# Design review: a minibinder against THEM4

A tyrosine stands out from a sheet of strands on the acyl-coenzyme A thioesterase THEM4, with aliphatic side chains beside it and charged ones around the rim. This review follows variants of an 86-residue minibinder that covers that surface with its second and third helices. All structures and binding outcomes are computed predictions, and experiments might show something different.

Target sequence: MLSKDSREIFQDYMPNNICFGCGKNTKNGLHIKSYWVDNFSECVWTPKNIHQGWPGIMNGGIIATIIDCHVMGTSMAYAYKHENRPLGSLPEYKYATGSMKIKYLKPTPNQTVLLRAKVLSYSEKKVYISCKVISKKTVTAIGEVIAFRVYDSSKKEKNLFQV

Starting binder sequence: QRKLTPLQKRILRELEEYVEKNAGKMSRDDAALEFIEENQKKFAPLNAEELAAEGESPDEPMSIVEFAERVHDALEIVKEERRRRQ

Co-folded model of the target and the binder:
Amino acid sequence: MLSKDSREIFQDYMPNNICFGCGKNTKNGLHIKSYWVDNFSECVWTPKNIHQGWPGIMNGGIIATIIDCHVMGTSMAYAYKHENRPLGSLPEYKYATGSMKIKYLKPTPNQTVLLRAKVLSYSEKKVYISCKVISKKTVTAIGEVIAFRVYDSSKKEKNLFQV
Amino acid sequence: QRKLTPLQKRILRELEEYVEKNAGKMSRDDAALEFIEENQKKFAPLNAEELAAEGESPDEPMSIVEFAERVHDALEIVKEERRRRQ
């Protein structure tokens, strides 16, 4: 299999993504990068000082942003994997958050975190995902997310969120 | 080596019945998701044996994502057991 240094980054296969959290080229964005590790998706992300809430503590909204973006990328990547298609192949799928519940278990130091997500259930329109935020081996937050497929390039009808 | 909890055993029994009843009508993945959505509330209240085996007490009724995780984890134990037999 591919070495970890040659892993495919999900966000590299999201053309024209201008998202603050996961847009590859978004000026001053968070630029998260997500990839498969076994049956999990992972994102290792290092904050800057501006991402603090309390001194030394990561802002809860930043935590929510990186969970949301990592999980949406995971939803997209899983859809391709489920169909035995490489990332970037047609049809193109896009996902949006339907709901997200976050449990903030402990303060997250404003330092590098590992996000680890797993797909719990999957259908054509809907994906259920859990995501852990891990700081130095401690789980500090958990996201419980429902994602919806909102764009399928093989369908001719106009999608509400297209353009 | 992971062993199924009493709740996981009930989940697997009922899930397999649901999947079998819907064979030919939908894929197993679609049936599993529909099972989660249609049966989440039927797993409340948990009986004493089920509660005793749960490390963290779930909401009652469990949220749909909590239930989805229980279903997922039960299926993963079964998959691990099958791989160990190869």

The tyrosine is the target's Tyr128. Every swap is made in the binder, and each trial is built on and compared with the reference, meaning the best design so far.

## 1. Ser63Lys

The binder's Ser63, in the loop before helix 3, only grazes target Glu144. Under Ser63Lys, predicted affinity moves downward, and the starting design remains the reference. The variant has no reliable modelled placement. A lysine might pair with the glutamate, but its length, or repulsion from the target's nearby Lys103, may outweigh that attraction.

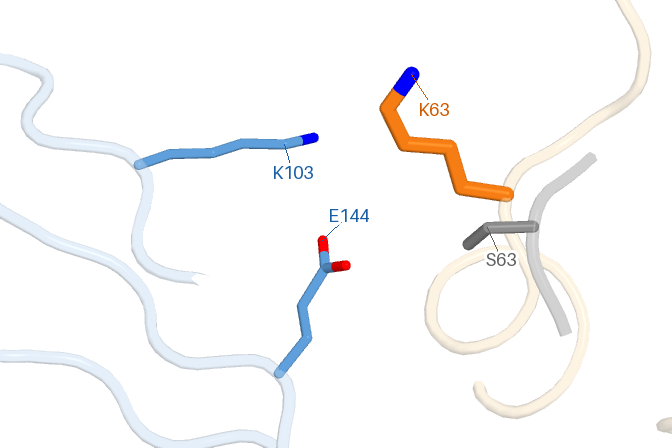
Ser63Lys beside target Lys103 and Glu144, with the old side chain gray, the new one orange and target residues blue. These views use one predicted model apiece and draw its polar contacts as dashes; some don't hold up in repeat predictions, and the text doesn't count them.

## 2. Glu37Leu/Glu69Leu/Asp73Leu

On helix 2, Glu37 forms a salt bridge with target Lys126 and a hydrogen bond to Tyr128. On helix 3, Glu69 and Asp73 pair with target Lys118, and Glu69 also rests against target Leu120. The three leucines seem to hurt predicted binding and are dropped. Their contacts cannot be assigned, but removing the partners of the target's lysines is a plausible cause.

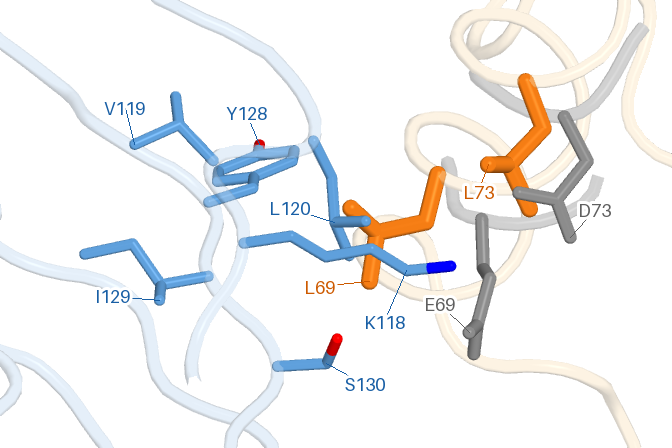
Glu69Leu and Asp73Leu, overlaid on the earlier pose, near target Lys118, Leu120, Tyr128 and Ser130.

## 3. Leu33Phe

Leu33, on helix 2, lies against target Ser123. With Leu33Phe, the binder is predicted to be far tighter, and this variant becomes the reference. The ring keeps that contact and adds the target's Ser121, Tyr122, Lys126 and Tyr128. The gain probably comes from reach, as the longer side chain covers surface that leucine leaves open.

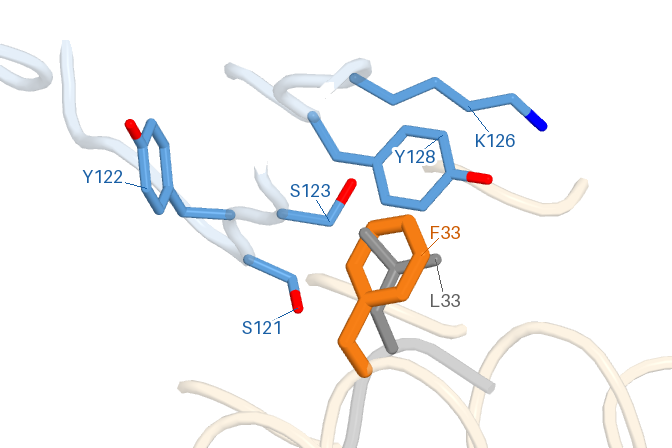
Leu33Phe against target Ser121, Tyr122, Ser123, Lys126 and Tyr128.

## 4. Val65Phe

Val65, early in helix 3, sits against target Glu144 and Ile146. In the Val65Phe variant, the modelled interaction is weakened, so valine stays. The ring adds contacts with target Tyr128 and Val145, and binder Asp29 gains a hydrogen bond to target His82. However, binder Ala68 leaves Tyr128 and binder Asp59 loses its salt bridge to target Lys101. The extra bulk may shift the helix out of its seat.

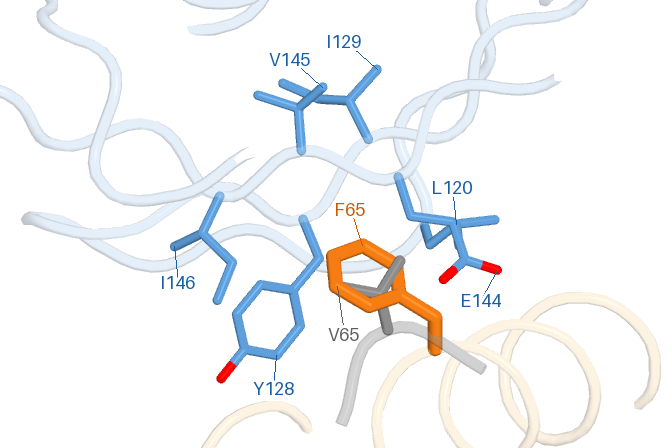
Val65Phe among target Tyr128, Glu144, Val145 and Ile146.

## 5. Phe33Tyr/Ser63Thr/Ala68Gly

Phe33 covers the target patch around Tyr122, Ser63 brushes target Glu144, and Ala68 on helix 3 meets target Leu120 and Tyr128. Under these swaps, computed affinity falls sharply, and the reference stands. No dependable complex emerges. A buried hydroxyl, a branched loop residue or a helix-loosening glycine could each contribute, and the trial cannot separate them.

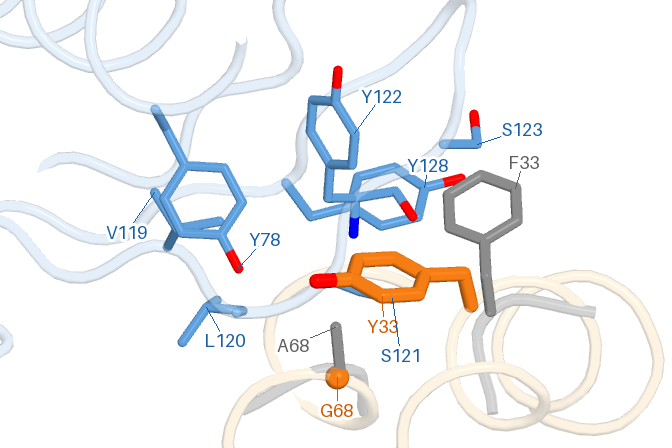
Phe33Tyr and Ala68Gly, overlaid on the earlier pose, with target Leu120, Tyr122, Ser123 and Tyr128.

## 6. Phe33Met

Phe33 spans the target's Ser121, Tyr122, Ser123, Lys126 and Tyr128. Phe33Met seems to help predicted binding and is carried forward. Methionine keeps all these contacts except Tyr128, which binder Ile36 and Glu37 now lean on, while binder Ser63 gains a hydrogen bond to target Glu144. A long, flexible chain may supply the reach that leucine lacks while letting its neighbours settle better than a rigid ring does.

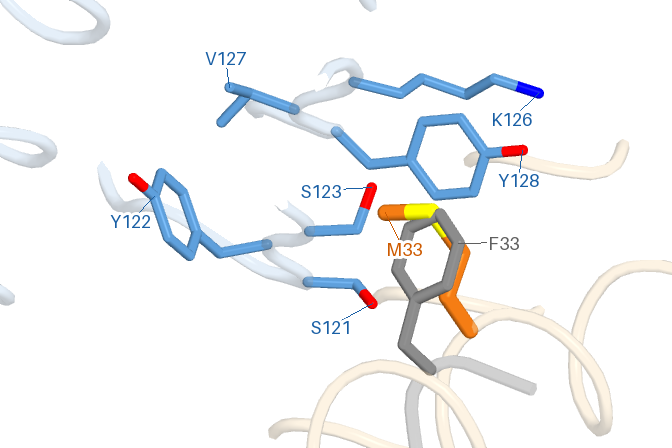
Phe33Met beside target Ser121, Tyr122, Ser123, Lys126 and Tyr128.

## 7. Met33Tyr/Ile36Tyr/Val65Asp

Met33 lies on the target patch around Tyr122, Ile36 one turn along touches Tyr128, and Val65 contacts target Glu144 and Ile146. This variant is expected to bind far more loosely than the reference and is set aside. Its placement is uncertain. The tyrosines may crowd helix 2 against the sheet, and the aspartate would bring a negative charge up to Glu144.

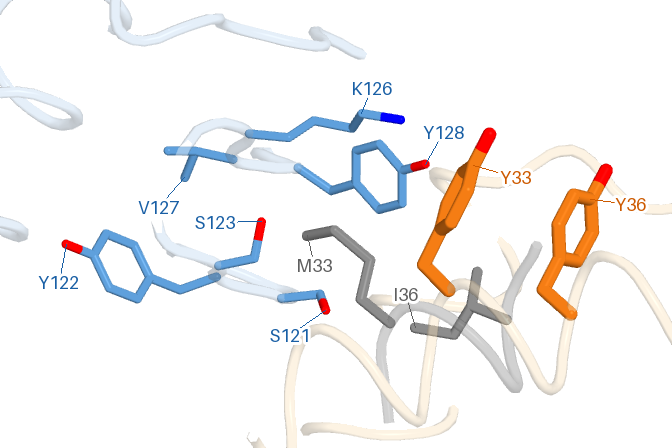
Met33Tyr and Ile36Tyr, overlaid on the earlier pose, near target Tyr122, Lys126 and Tyr128.

## 8. Asp30Leu/Glu66Gln/Ala68Val

Asp30, on helix 2, skims target Ser123. On helix 3, Glu66 pairs with target Lys103 but lies near the like-charged Glu144, and Ala68 nestles against target Leu120 and Tyr128. In this variant, the predicted interaction is greatly weakened, and the swaps are discarded. There is no trustworthy structure to inspect. Valine may be too large for the alanine's space, though its effect is not isolated.

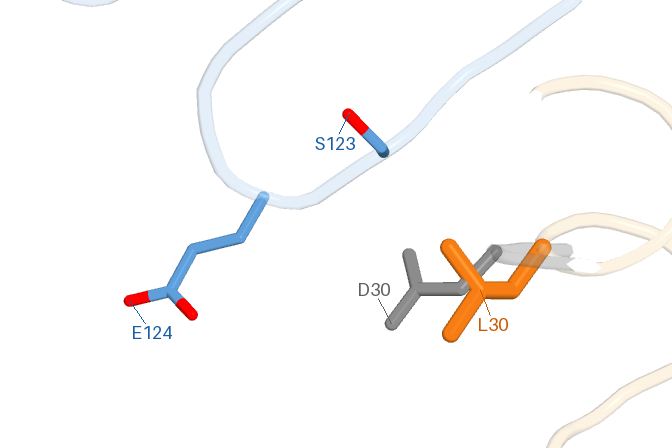
Asp30Leu, overlaid on the earlier pose, beside target Ser123 and Glu124.

## 9. Asp59Leu/Glu66Gln

Loop residue Asp59 forms a salt bridge with target Lys101, while Glu66 sits by both Lys103 and Glu144 of the target. Under Asp59Leu/Glu66Gln, predicted affinity moves upward, giving a new reference.

Leu59 makes no lasting contact, and binder Glu60 takes over the pairing with Lys101. Gln66 rests against Glu144 and hydrogen-bonds to it, while binder Ile36 slips off Tyr128. Trading repulsion for a hydrogen bond is a plausible benefit, but neither swap is tested alone.

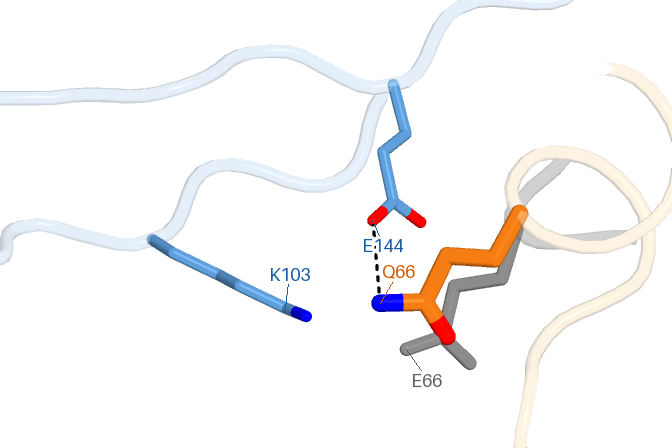
Glu66Gln with target Lys103 and Glu144.

## 10. Asp30Phe/Met33Tyr

Asp30 lightly touches target Ser123 and Glu124, and Met33 covers its patch, which now includes Tyr128. The aromatic pair seems to hurt predicted binding severely and is not kept. The model finds no settled binding mode. Every variant so far with Tyr33 fares badly, which suggests that its hydroxyl fits poorly where phenylalanine is accepted, although other swaps always accompany it.

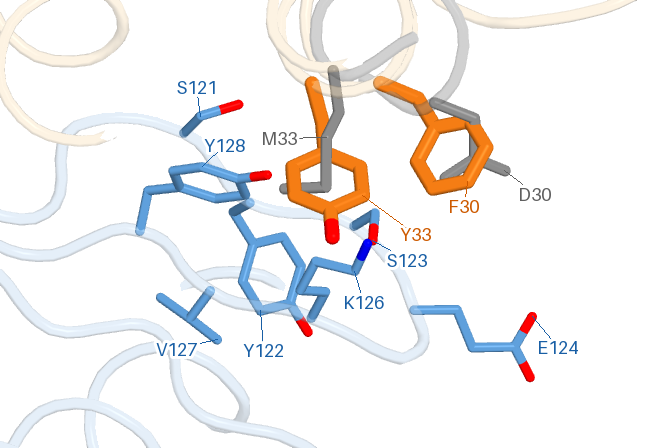
Asp30Phe and Met33Tyr, overlaid on the earlier pose, near target Tyr122, Ser123, Glu124 and Tyr128.

## 11. His72Trp

His72, on helix 3, lies across target Lys118 and Leu120. With His72Trp, the binder is predicted to be far looser than the reference, so histidine stays. The new contacts cannot be read with confidence, but the loss belongs to this one swap. The larger indole probably does not fit between helix and strand.

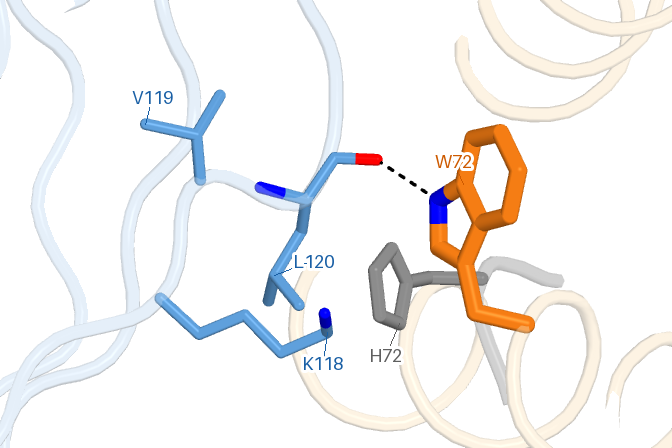
His72Trp beside target Lys118, Val119 and Leu120.

## 12. Asp30Ser/Ser63Ile/Ile64Asp

Asp30 sits at the fringe of target Ser123 and Glu124, Ser63 hydrogen-bonds to target Glu144, and Ile64 on helix 3 presses on Tyr128. In this variant, the computed interaction is much weakened, and the reference is unchanged. No clear placement results. Possible costs are the lost serine hydrogen bond and a carboxylate where a hydrophobic side chain covered the tyrosine.

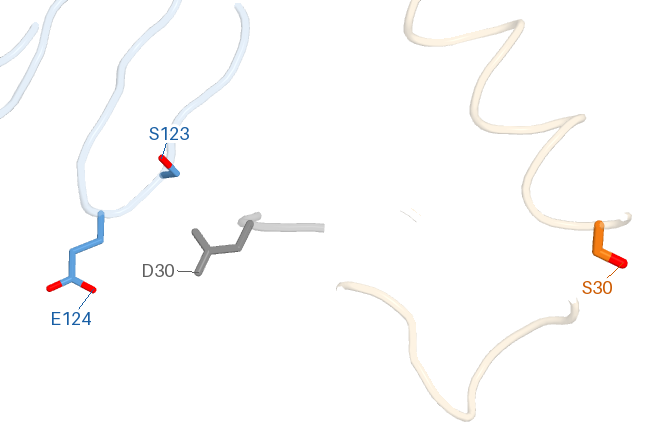
Asp30Ser, overlaid on the earlier pose, next to target Ser123 and Glu124.

## 13. Asp30Tyr/Glu60His/Glu69Phe

Asp30 has only glancing contact with target Ser123 and Glu124. Glu60 in the loop pairs with target Lys101, and Glu69 pairs with target Lys118 while touching Leu120. Under these swaps, predicted affinity drops steeply, and none is retained. The bound arrangement is unresolved. As in trial 2, the target's lysines lose acidic partners, which may explain part of the drop.

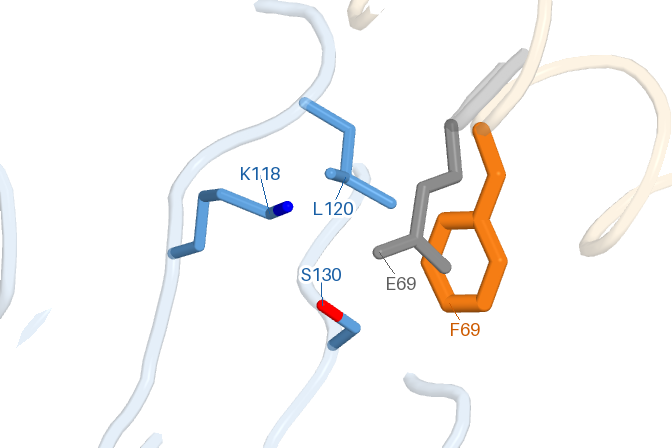
Glu69Phe, overlaid on the earlier pose, with target Lys118, Leu120 and Ser130.

## 14. Gln8Asp/Glu54Ala/Leu59Asp

Gln8 on helix 1, Glu54 on helix 2 and Leu59 in the loop all lack persistent contact with the target. Together, the swaps seem to help predicted binding, and the variant becomes the reference. The new residues make no stable contact either, including the restored Asp59. Elsewhere, binder Glu69 gains a hydrogen bond to target Ser130, but the contacts do not explain how these swaps help.

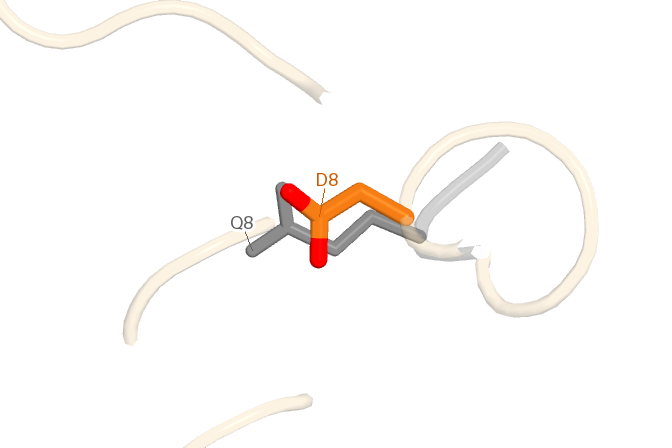
Gln8Asp, with no target residue near enough to be drawn.

## 15. Glu37Trp/Glu60Asp/Gln66Glu

Glu37 engages target Lys126 and Tyr128, Glu60 now bridges target Lys101 and Lys103, and Gln66 hydrogen-bonds to target Glu144. This binder is expected to be far looser than the reference and goes no further. It cannot be positioned reliably. Tryptophan removes a salt bridge, the shorter aspartate may miss the lysines, and glutamate puts a like charge back beside Glu144, so any of the three could matter.

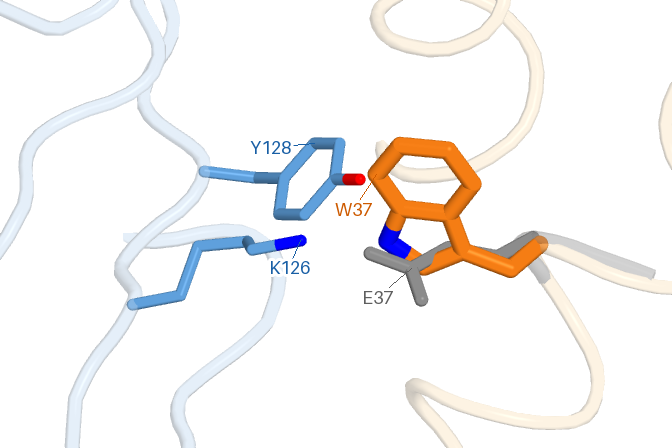
Glu37Trp, overlaid on the earlier pose, against target Lys126 and Tyr128.

## 16. Ala68Arg

Ala68 tucks its methyl group against target Leu120 and Tyr128. In the Ala68Arg variant, the predicted interaction is greatly weakened, and alanine stays. No credible complex is modelled, but a long, charged side chain probably has no room here. Glycine and valine at this position also appear in much poorer variants, consistent with a need for a small residue that favors a helix.

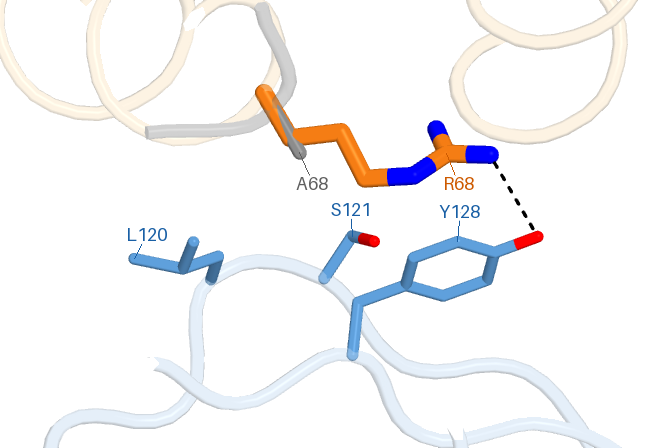
Ala68Arg beside target Leu120, Ser121 and Tyr128.

## The best design and what the target wants

The highest-ranked design is that of trial 14, which is predicted to bind far better than the start. It differs from the start by Gln8Asp/Leu33Met/Glu54Ala/Glu66Gln.

Final binder sequence: QRKLTPLDKRILRELEEYVEKNAGKMSRDDAAMEFIEENQKKFAPLNAEELAAAGESPDEPMSIVQFAERVHDALEIVKEERRRRQ

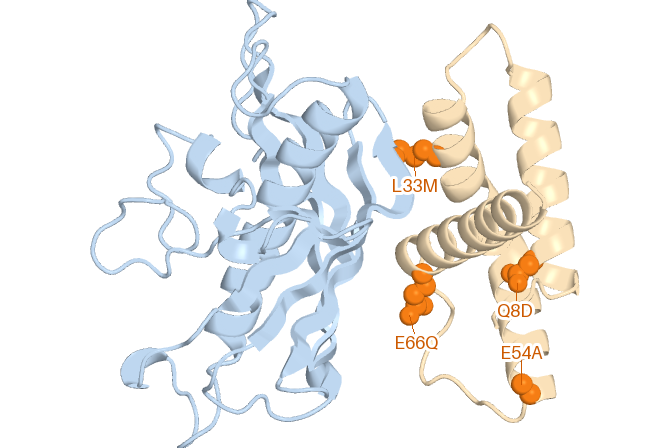
The whole final complex, with the target pale blue, the binder pale orange and the side chains that differ from the start as orange spheres.

The predictions favor a closely fitted hydrophobic centre, with binder Ile64, Val65 and Ala68 covering the target's Tyr128, Leu120 and Ile146, and binder His72 alongside. Binder position 33 does best with a long nonpolar side chain, where methionine ranks above phenylalanine and phenylalanine far above leucine.

Around that centre, they favor acids facing the target's lysines: binder Glu37 for Lys126, Glu60 for Lys101 and Lys103, and Glu69 and Asp73 for Lys118. Target Glu144 is met by neutral hydrogen-bonding partners, binder Ser63 and Gln66, and target His82 by binder Asp29. These polar preferences are less certain, since they rest mostly on modelled contacts and combined swaps.

The clearest things to avoid are extra bulk at binder positions 65, 68 and 72 and lysine at 63, each of which lowers predicted binding on its own. The combined swaps also argue against tyrosine at 33, acids at 64 or 65, and hydrophobic replacements for the salt-bridging residues.